Designing a minibinder against an Agrobacterium DUF3617 family protein

We start with a helical minibinder of 75 residues, resting on the strands and adjoining loops of an Agrobacterium DUF3617 family protein. Structures and binding changes alike are computed rather than measured, reflecting how a predictive model judges each variant's interface.

The target sequence: MGYLKTTVAVAAFSLVFVGTFASANEDSILGTWRGKYAESCKAVEDVTTEHFIKIGKNKTIGYEGECDVIRQTKKQGVHELQILCEAEGETVRDTLKIKVFSRDQISINGETYDRCK

The starting binder: DPLLQAILAGQPPFIRVLFLRFRARLRRIHREYARTGDREGRRAAMLEVYERYLPRTPERYRPGLERYYRYALAQ

Co-folded model of the target and the binder:
Amino acid sequence: MGYLKTTVAVAAFSLVFVGTFASANEDSILGTWRGKYAESCKAVEDVTTEHFIKIGKNKTIGYEGECDVIRQTKKQGVHELQILCEAEGETVRDTLKIKVFSRDQISINGETYDRCK
Amino acid sequence: DPLLQAILAGQPPFIRVLFLRFRARLRRIHREYARTGDREGRRAAMLEVYERYLPRTPERYRPGLERYYRYALAQ
Repeated sequence: MGYLKTTVAVAAFSLVFVGTFASANEDSILGTWRGKYAESCKAVEDVTTEHFIKIGKNKTIGYEGECDVIRQTKKQGVHELQILCEAEGETVRDTLKIKVFSRDQISINGETYDRCK
Repeated sequence: DPLLQAILAGQPPFIRVLFLRFRARLRRIHREYARTGDREGRRAAMLEVYERYLPRTPERYRPGLERYYRYALAQ
């Protein structure tokens, strides 16, 4: 059932590069992360899955488009990112609570993500 | 909003953003039509939004989308 017209929209929004790359040496949460329902990191690269997020210093990029990181704090090993997402005439805010398990594995809001690269 | 919070608990970031936008659009429609009292227009506008969001929502999350939609209609 191919209900996701957003496949086309994601392709239109899925530019290879966010304008800001975070320094790889400053934060263990930066990078491209595959969710548990994504078949592979190739599916993330080809944008044939919704289940990914790219975390940069000032932006996140996901299937729904990009959001600005307007605040990042760290308390007791948990990163909290406040994101501001603008699309289709709407502005919404959310909080990503991120725990780092290893260099290549994190959780975001309780769901496990594996690093792609 | 307790219902939306319950629907979004433990969900991936793209679903959370999608649903937050869905709610924002329905709330804007409600406020606009509350000023005019046009309940038929309100229903039609909310249906249009639901029909736009449904194909963007993967099947496993559609029950939550419908649940929030019905709640918003009942307001």

The binder's second helix makes most of the contact. Its Pro13 sits against the target's Ile53 and Leu96, Phe14 against Glu50, His51, Tyr63 and Glu64, Val17 against Cys85, and Leu20 against Val92 and Asp94. Binder arginines pair with target acids: Arg16 with Asp94, Arg25 and Arg56 with Glu88, and Arg28 with Glu90. Farther along, the binder's Pro58, Arg60 and Tyr61 touch the target's Glu50, Tyr37 and His51, respectively. This is our current lead, and all mutations are in the binder.

Design 1. R25K/R28L/R56L is predicted to impair binding severely. All three arginines form salt bridges with the target's Glu88 or Glu90 in the lead, and only position 25 keeps its charge. The variant has no reliable pose, plausibly because so much attraction to this acidic patch goes at once.

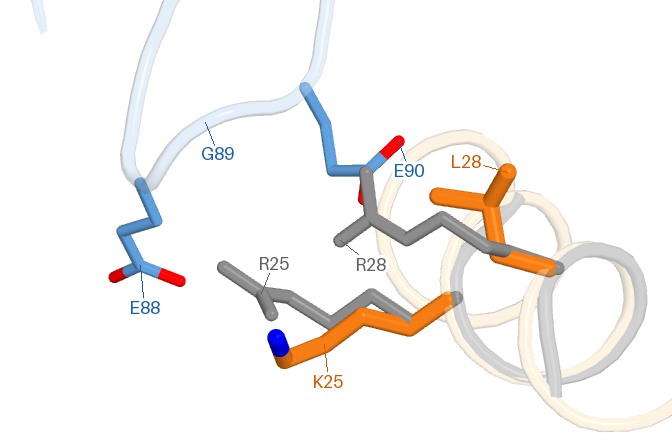
R25K and R28L laid onto the earlier pose near target Glu88 and Glu90, with old side chains gray, new ones orange and target residues blue. Each close-up shows one of several predicted models, with close polar atoms joined by dashes; the text goes by what most predictions agree on, which may be fewer bonds.

Design 2. V17I/L20F/E59D comes out far behind in the prediction. Val17 and Leu20 lie against the target's Cys85, Val92 and Asp94, while Glu59 has no lasting partner. Larger side chains may crowd those strands, but without a dependable pose we cannot tell.

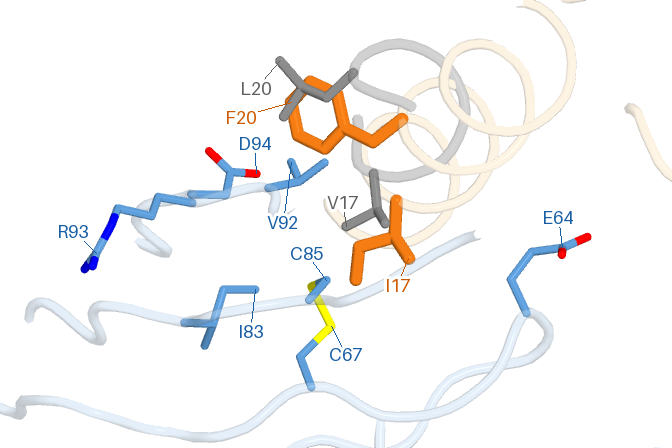
L20F and V17I near target Cys85, Val92 and Asp94.

Design 3. Q11M/F14M/Y53F is predicted to boost binding greatly. Met14 leaves the phenylalanine's site for the target's Gly62, Gly65, Glu66 and Cys67, keeping Tyr63. Glycines leave the backbone exposed, and a flexible methionine may settle there better than a rigid ring. The binder's Pro12, Pro13 and Ile15 gain the target's His51, Ile108 and Glu50, respectively, though Leu20 loses Val92. Neither Met11 nor Phe53 makes steady contact, so Met14 is the likeliest contributor, although it is not tested alone. All three mutations enter the current lead.

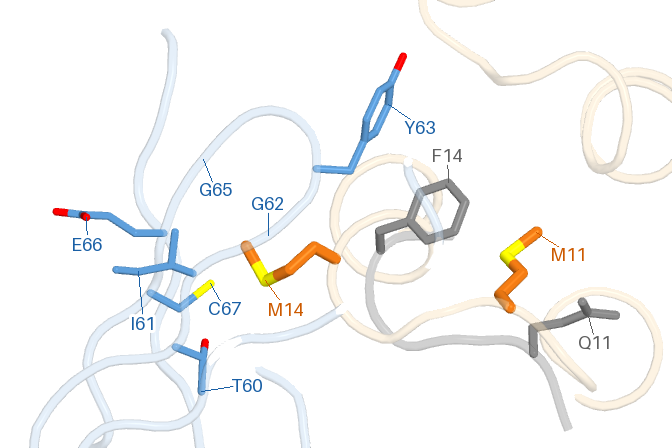
F14M and Q11M with target Gly62, Tyr63, Gly65, Glu66 and Cys67.

Design 4. I15N/R16H is strongly disfavored by the calculation. In the lead, Ile15 covers the target's Glu50 and Tyr63, and Arg16 pairs with Asp94. Asparagine offers less nonpolar surface, and histidine is short and mostly uncharged. Either might explain why no trustworthy pose emerges.

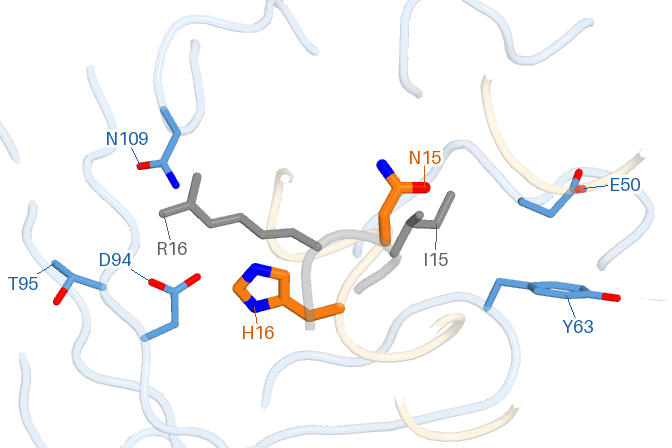
R16H and I15N near target Glu50, Tyr63 and Asp94.

Design 5. With R16K/R60Q, the binder is predicted to bind much worse. Yet Lys16 keeps the salt bridge to the target's Asp94, and Gln60 trades packing on Tyr37 for hydrogen bonds to Glu50 and His51. Among other shifts, Pro13 loses the target's Ile53 and Arg21 its bridge to Glu88. The contacts do not readily explain so large a drop, but keeping a positive charge at 16 is not enough here.

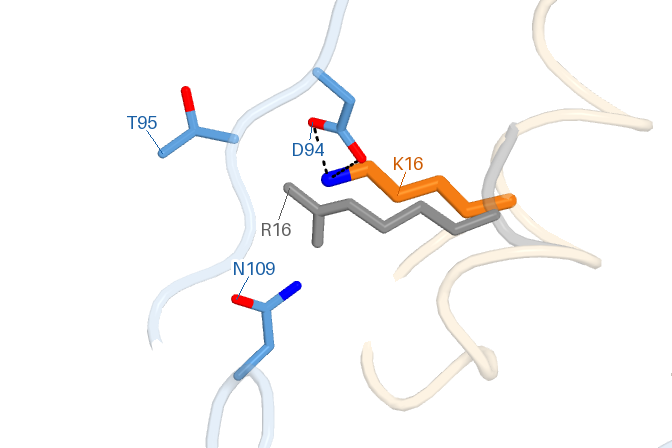
R16K beside target Asp94, Thr95 and Asn109.

Design 6. R16P/R28I is predicted to diminish binding sharply. It removes the salt bridges to the target's Asp94 and Glu90 together. Proline also lacks the amide hydrogen that helices use for backbone bonding, so it may distort the second helix. The binder's placement becomes uncertain.

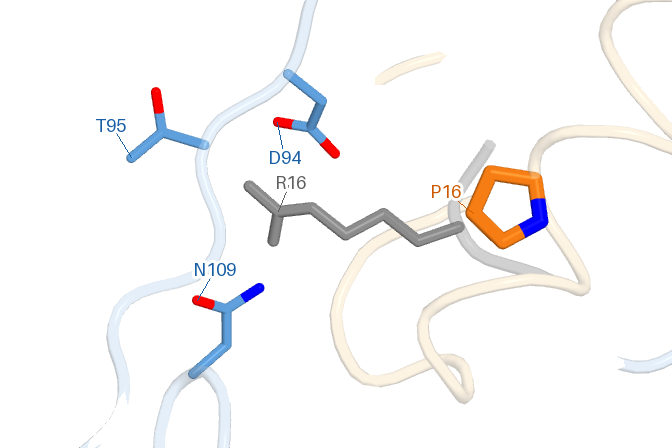
R16P near target Asp94, Thr95 and Asn109.

Design 7. The calculation heavily disfavors P13E/R28Q/R60K. Pro13 nestles among the target's Ile53, Leu96 and Ile108, a greasy site that probably suits a carboxylate poorly. The arginines facing the target's Glu90 and Tyr37 also change, and no credible pose remains to help separate the effects.

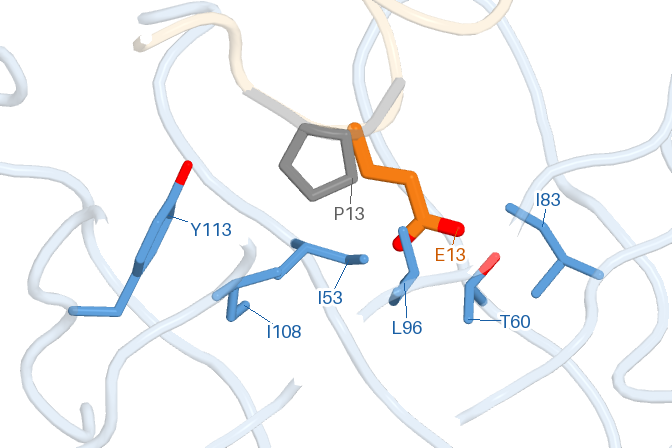
P13E laid onto the earlier pose near target Ile53, Leu96 and Ile108.

Design 8. G10L/R16Q/P58A falls far behind the current lead in the prediction. Gly10 only grazes the target's Glu111, while Arg16 pairs with Asp94 and Pro58 rests on Glu50 and Tyr63. The pose is unresolved. Besides losing the charge pair, the binder may suffer from replacing a glycine and a proline that shape its loops.

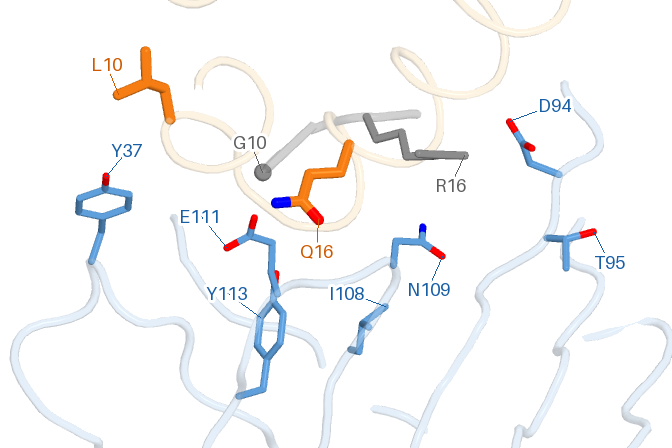
R16Q and G10L near target Asp94, Asn109 and Glu111.

Design 9. P12T/I15V/R16Q is predicted to bind far worse. Thr12 keeps the target's His51 and adds Tyr113, while Val15 keeps Tyr63 but gives up Glu50. Neutral Gln16 merely brushes the target's Asp94 and Asn109. The missing salt bridge is a reasonable suspect, though the mutations are not separated.

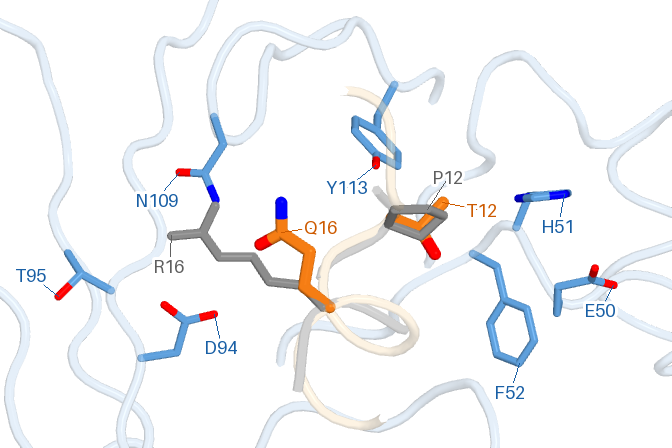
P12T and R16Q with target His51, Asp94, Asn109 and Tyr113.

Design 10. G10K/R60M is predicted to impair binding. Lys10 gains a salt bridge to the target's Glu111, and Met60 packs against Tyr37 as arginine did. However, Pro12 loses the target's His51 and Met14 loses Gly65. The new charge pair may not repay the disturbance next to the second helix.

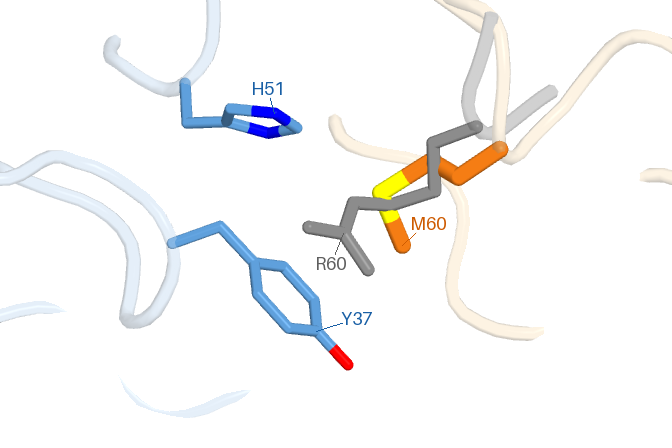
R60M beside target Tyr37 and His51.

Design 11. For M14F/L20Y/R28Y, the prediction is much worse binding. Phe14 turns to the target's Glu50, His51 and Tyr113, making a backbone hydrogen bond with Tyr63. Tyr20 packs on the target's Cys85 and Val92 and hydrogen-bonds to Asp94, while Tyr28 loses Glu90. The binder shifts, and Pro13 leaves the target's Ile53. The retreat from the glycine-rich stretch fits our reading of design 3, though two other rings arrive too.

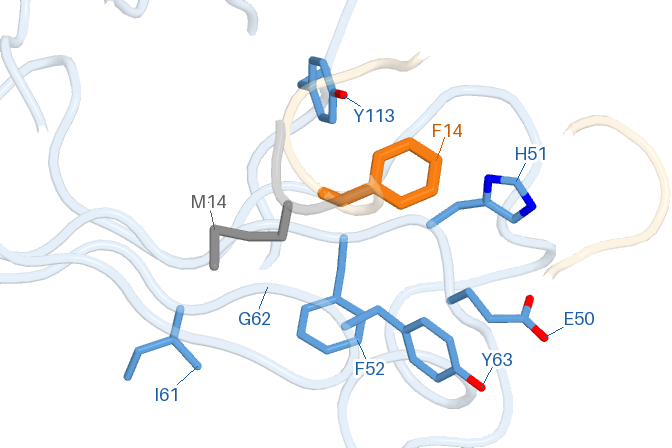
M14F with target Glu50, His51, Tyr63 and Tyr113.

Design 12. L8V/M14Q/E48A comes out behind in the prediction. Positions 8 and 48 have no steady target contact before or after. Gln14 resembles methionine in length, but keeps only the target's Gly62 and Tyr63, and the binder's Pro13, Arg16 and Val17 each lose some packing. This suggests that the site prefers a nonpolar chain as well as a flexible one.

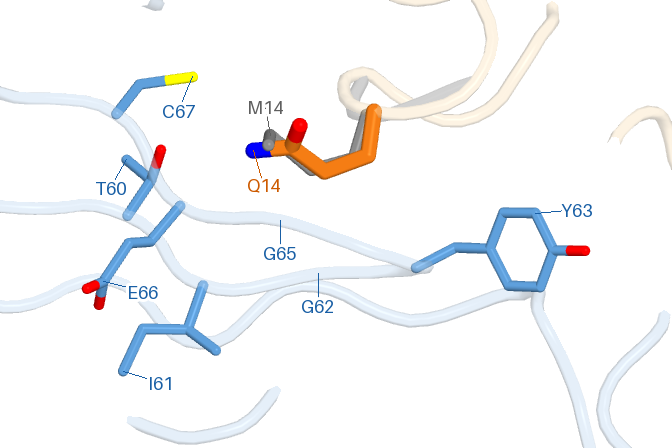
M14Q with target Gly62, Tyr63, Gly65 and Cys67.

Design 13. P13E/R28S/R60H is predicted to diminish binding drastically. Glutamate again replaces the proline facing the target's Ile53, Leu96 and Ile108, while the arginines at Glu90 and Tyr37 give way to shorter residues. As in design 7, the pose is unreliable, and since the same three positions change, we still cannot single one out.

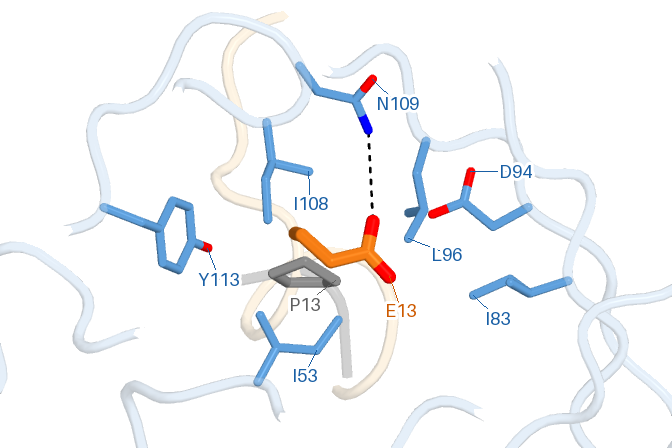
P13E near target Ile53, Leu96 and Ile108.

Design 14. L20Q/R21N/R25T is disfavored by the calculation. Gln20 contacts the target's Val92 and Asp94. Asn21 reaches Ala87 but gives up arginine's Glu88 bridge and Val92 packing, and Thr25 scarcely meets Glu88 or Glu90. The binder's Arg52 picks up the target's Glu88, yet the polar groups at 20 and 21 may be poor partners for Ala87 and Val92.

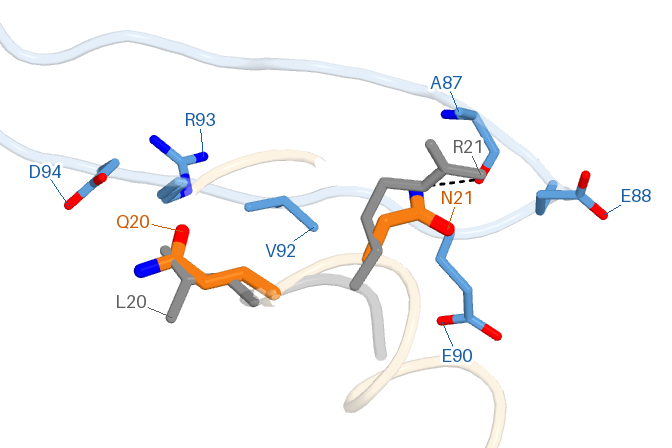
R21N and L20Q with target Ala87, Glu88, Val92 and Asp94.

Design 15. L18Q/R56H/R60V is predicted to bind worse. In the lead, Arg56 bridges the target's Glu64 and Glu88 and hydrogen-bonds with Tyr63, whereas His56 reaches only Glu64. Val60 has little hold on the target's Tyr37, and position 18 stays marginal. Reduced reach and positive charge probably account for the loss.

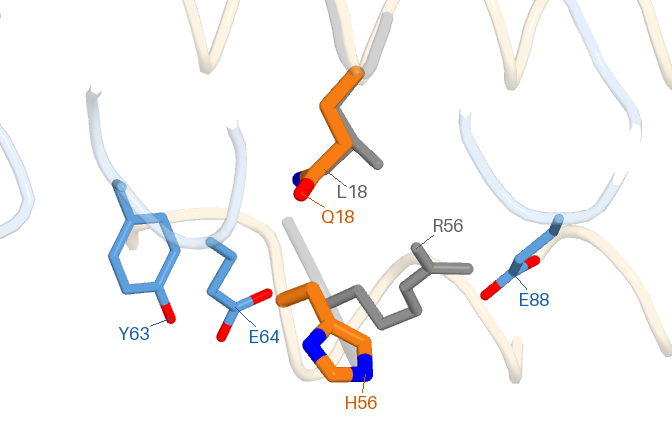
R56H and L18Q near target Tyr63, Glu64 and Glu88.

Design 16. P13I/R25Y/R60Q lands far behind in the prediction. The lead's Arg25 and Arg60 lie against the target's Glu90 and Tyr37, and the variant cannot be placed with confidence. Isoleucine is nonpolar like the target's Ile53, Leu96 and Ile108, so proline's compact shape or its role at the start of the helix may matter too, though the other mutations cloud this.

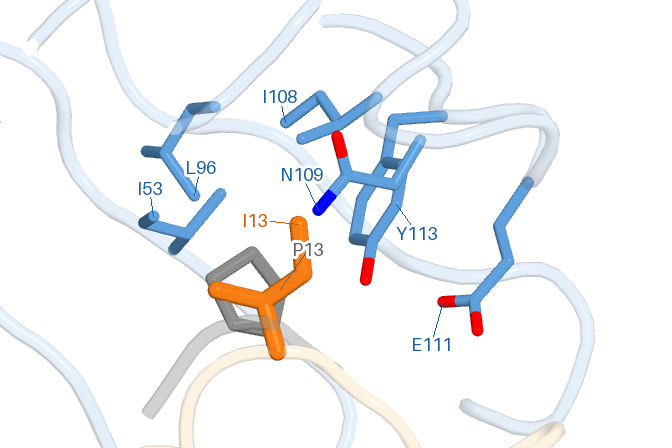
P13I near target Ile53, Leu96 and Ile108.

Design 17. L18F/R21L is predicted to improve binding. Leu21 gives up the salt bridge to the target's Glu88 and packs across Ala87, Glu90 and Val92. Meanwhile Met14 swaps the target's Tyr63 for Ile53, Leu20 regains Val92, and Ala24 meets Glu90. Phe18 has no steady contact, so a better nonpolar fit at 21 is the likelier explanation, consistent with asparagine's showing there. Both mutations pass into the current lead.

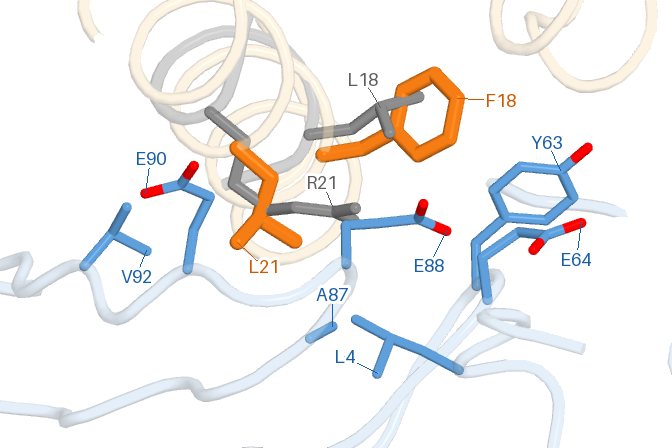
R21L and L18F with target Glu64, Ala87, Glu90 and Val92.

Design 18. L8T/I15V/R25A is favored by the calculation. Thr8 stays clear of the target, and Val15 keeps its Glu50 but releases Tyr63. Ala25 still touches the target's Glu90, although arginine's salt bridge there and its packing on Glu88 are gone. The contacts do not explain the gain, but that bridge appears dispensable, and Val15 is tolerated here, unlike in its combination in design 9. All three mutations join the current lead.

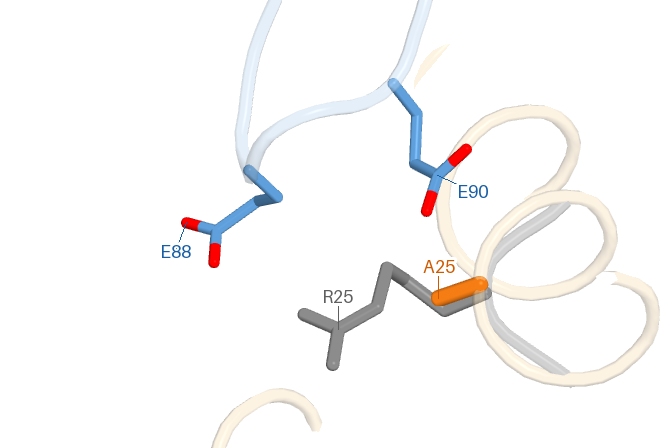
R25A beside target Glu88 and Glu90.

Design 19. L20Q/L21R/F53Y is predicted to diminish binding. Gln20 keeps the target's Val92 but loses Asp94. Arg21 hydrogen-bonds to the backbone of the target's Glu66 and Glu86, retaining Ala87 but leaving Glu90 and Val92. Tyr53 hydrogen-bonds to the target's Glu88, where Phe53 packs in the lead, and Arg16 loses its packing on Asp94. The new hydrogen bonds apparently fail to repay the lost packing.

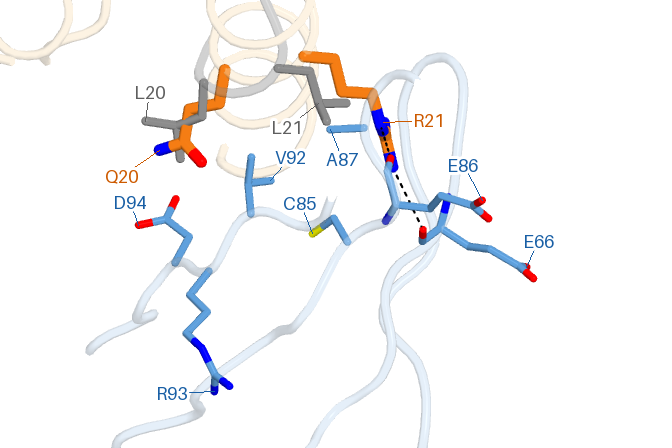
L21R and L20Q with target Glu66, Glu86, Ala87, Val92 and Asp94.

The best overall is design 18, which carries L8T/Q11M/F14M/I15V/L18F/R21L/R25A/Y53F. Its modelled interface is confident, and it is predicted to bind far better than the start.

The final binder: DPLLQAITAGMPPMVRVFFLLFRAALRRIHREYARTGDREGRRAAMLEVYERFLPRTPERYRPGLERYYRYALAQ

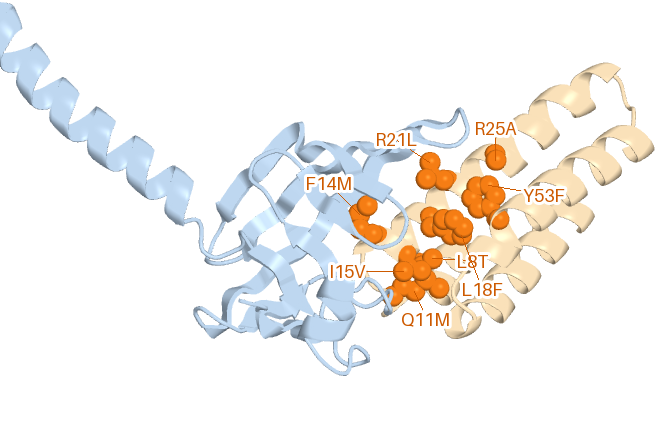
The whole final complex, with the target pale blue, the binder pale orange and side chains that differ from the start as orange spheres.

So what does this target want? Every design changes several residues, so these are inferences. The predictions favor a nonpolar face on the binder's second helix: compact Pro13 against the target's Ile53, Leu96 and Ile108, flexible Met14 along Gly62, Gly65 and Cys67, Val17 on Cys67 and Cys85, and Leu20 and Leu21 around Val92.

Around that face, they favor binder arginines at 16 for the target's Asp94, at 28 for Glu90, at 56 for Glu64 and Glu88, and at 60 for packing on Tyr37. Every design replacing one of these falls behind in the calculation. Not every salt bridge is needed, though, since leucine serves at 21 and alanine at 25.

The predictions disfavor polar replacements at binder positions 13, 14, 20 and 21, and aromatic rings at 14 and 20. Above all, they favor preserving the close packing of the second helix over adding a hydrogen bond or charge pair that disturbs it.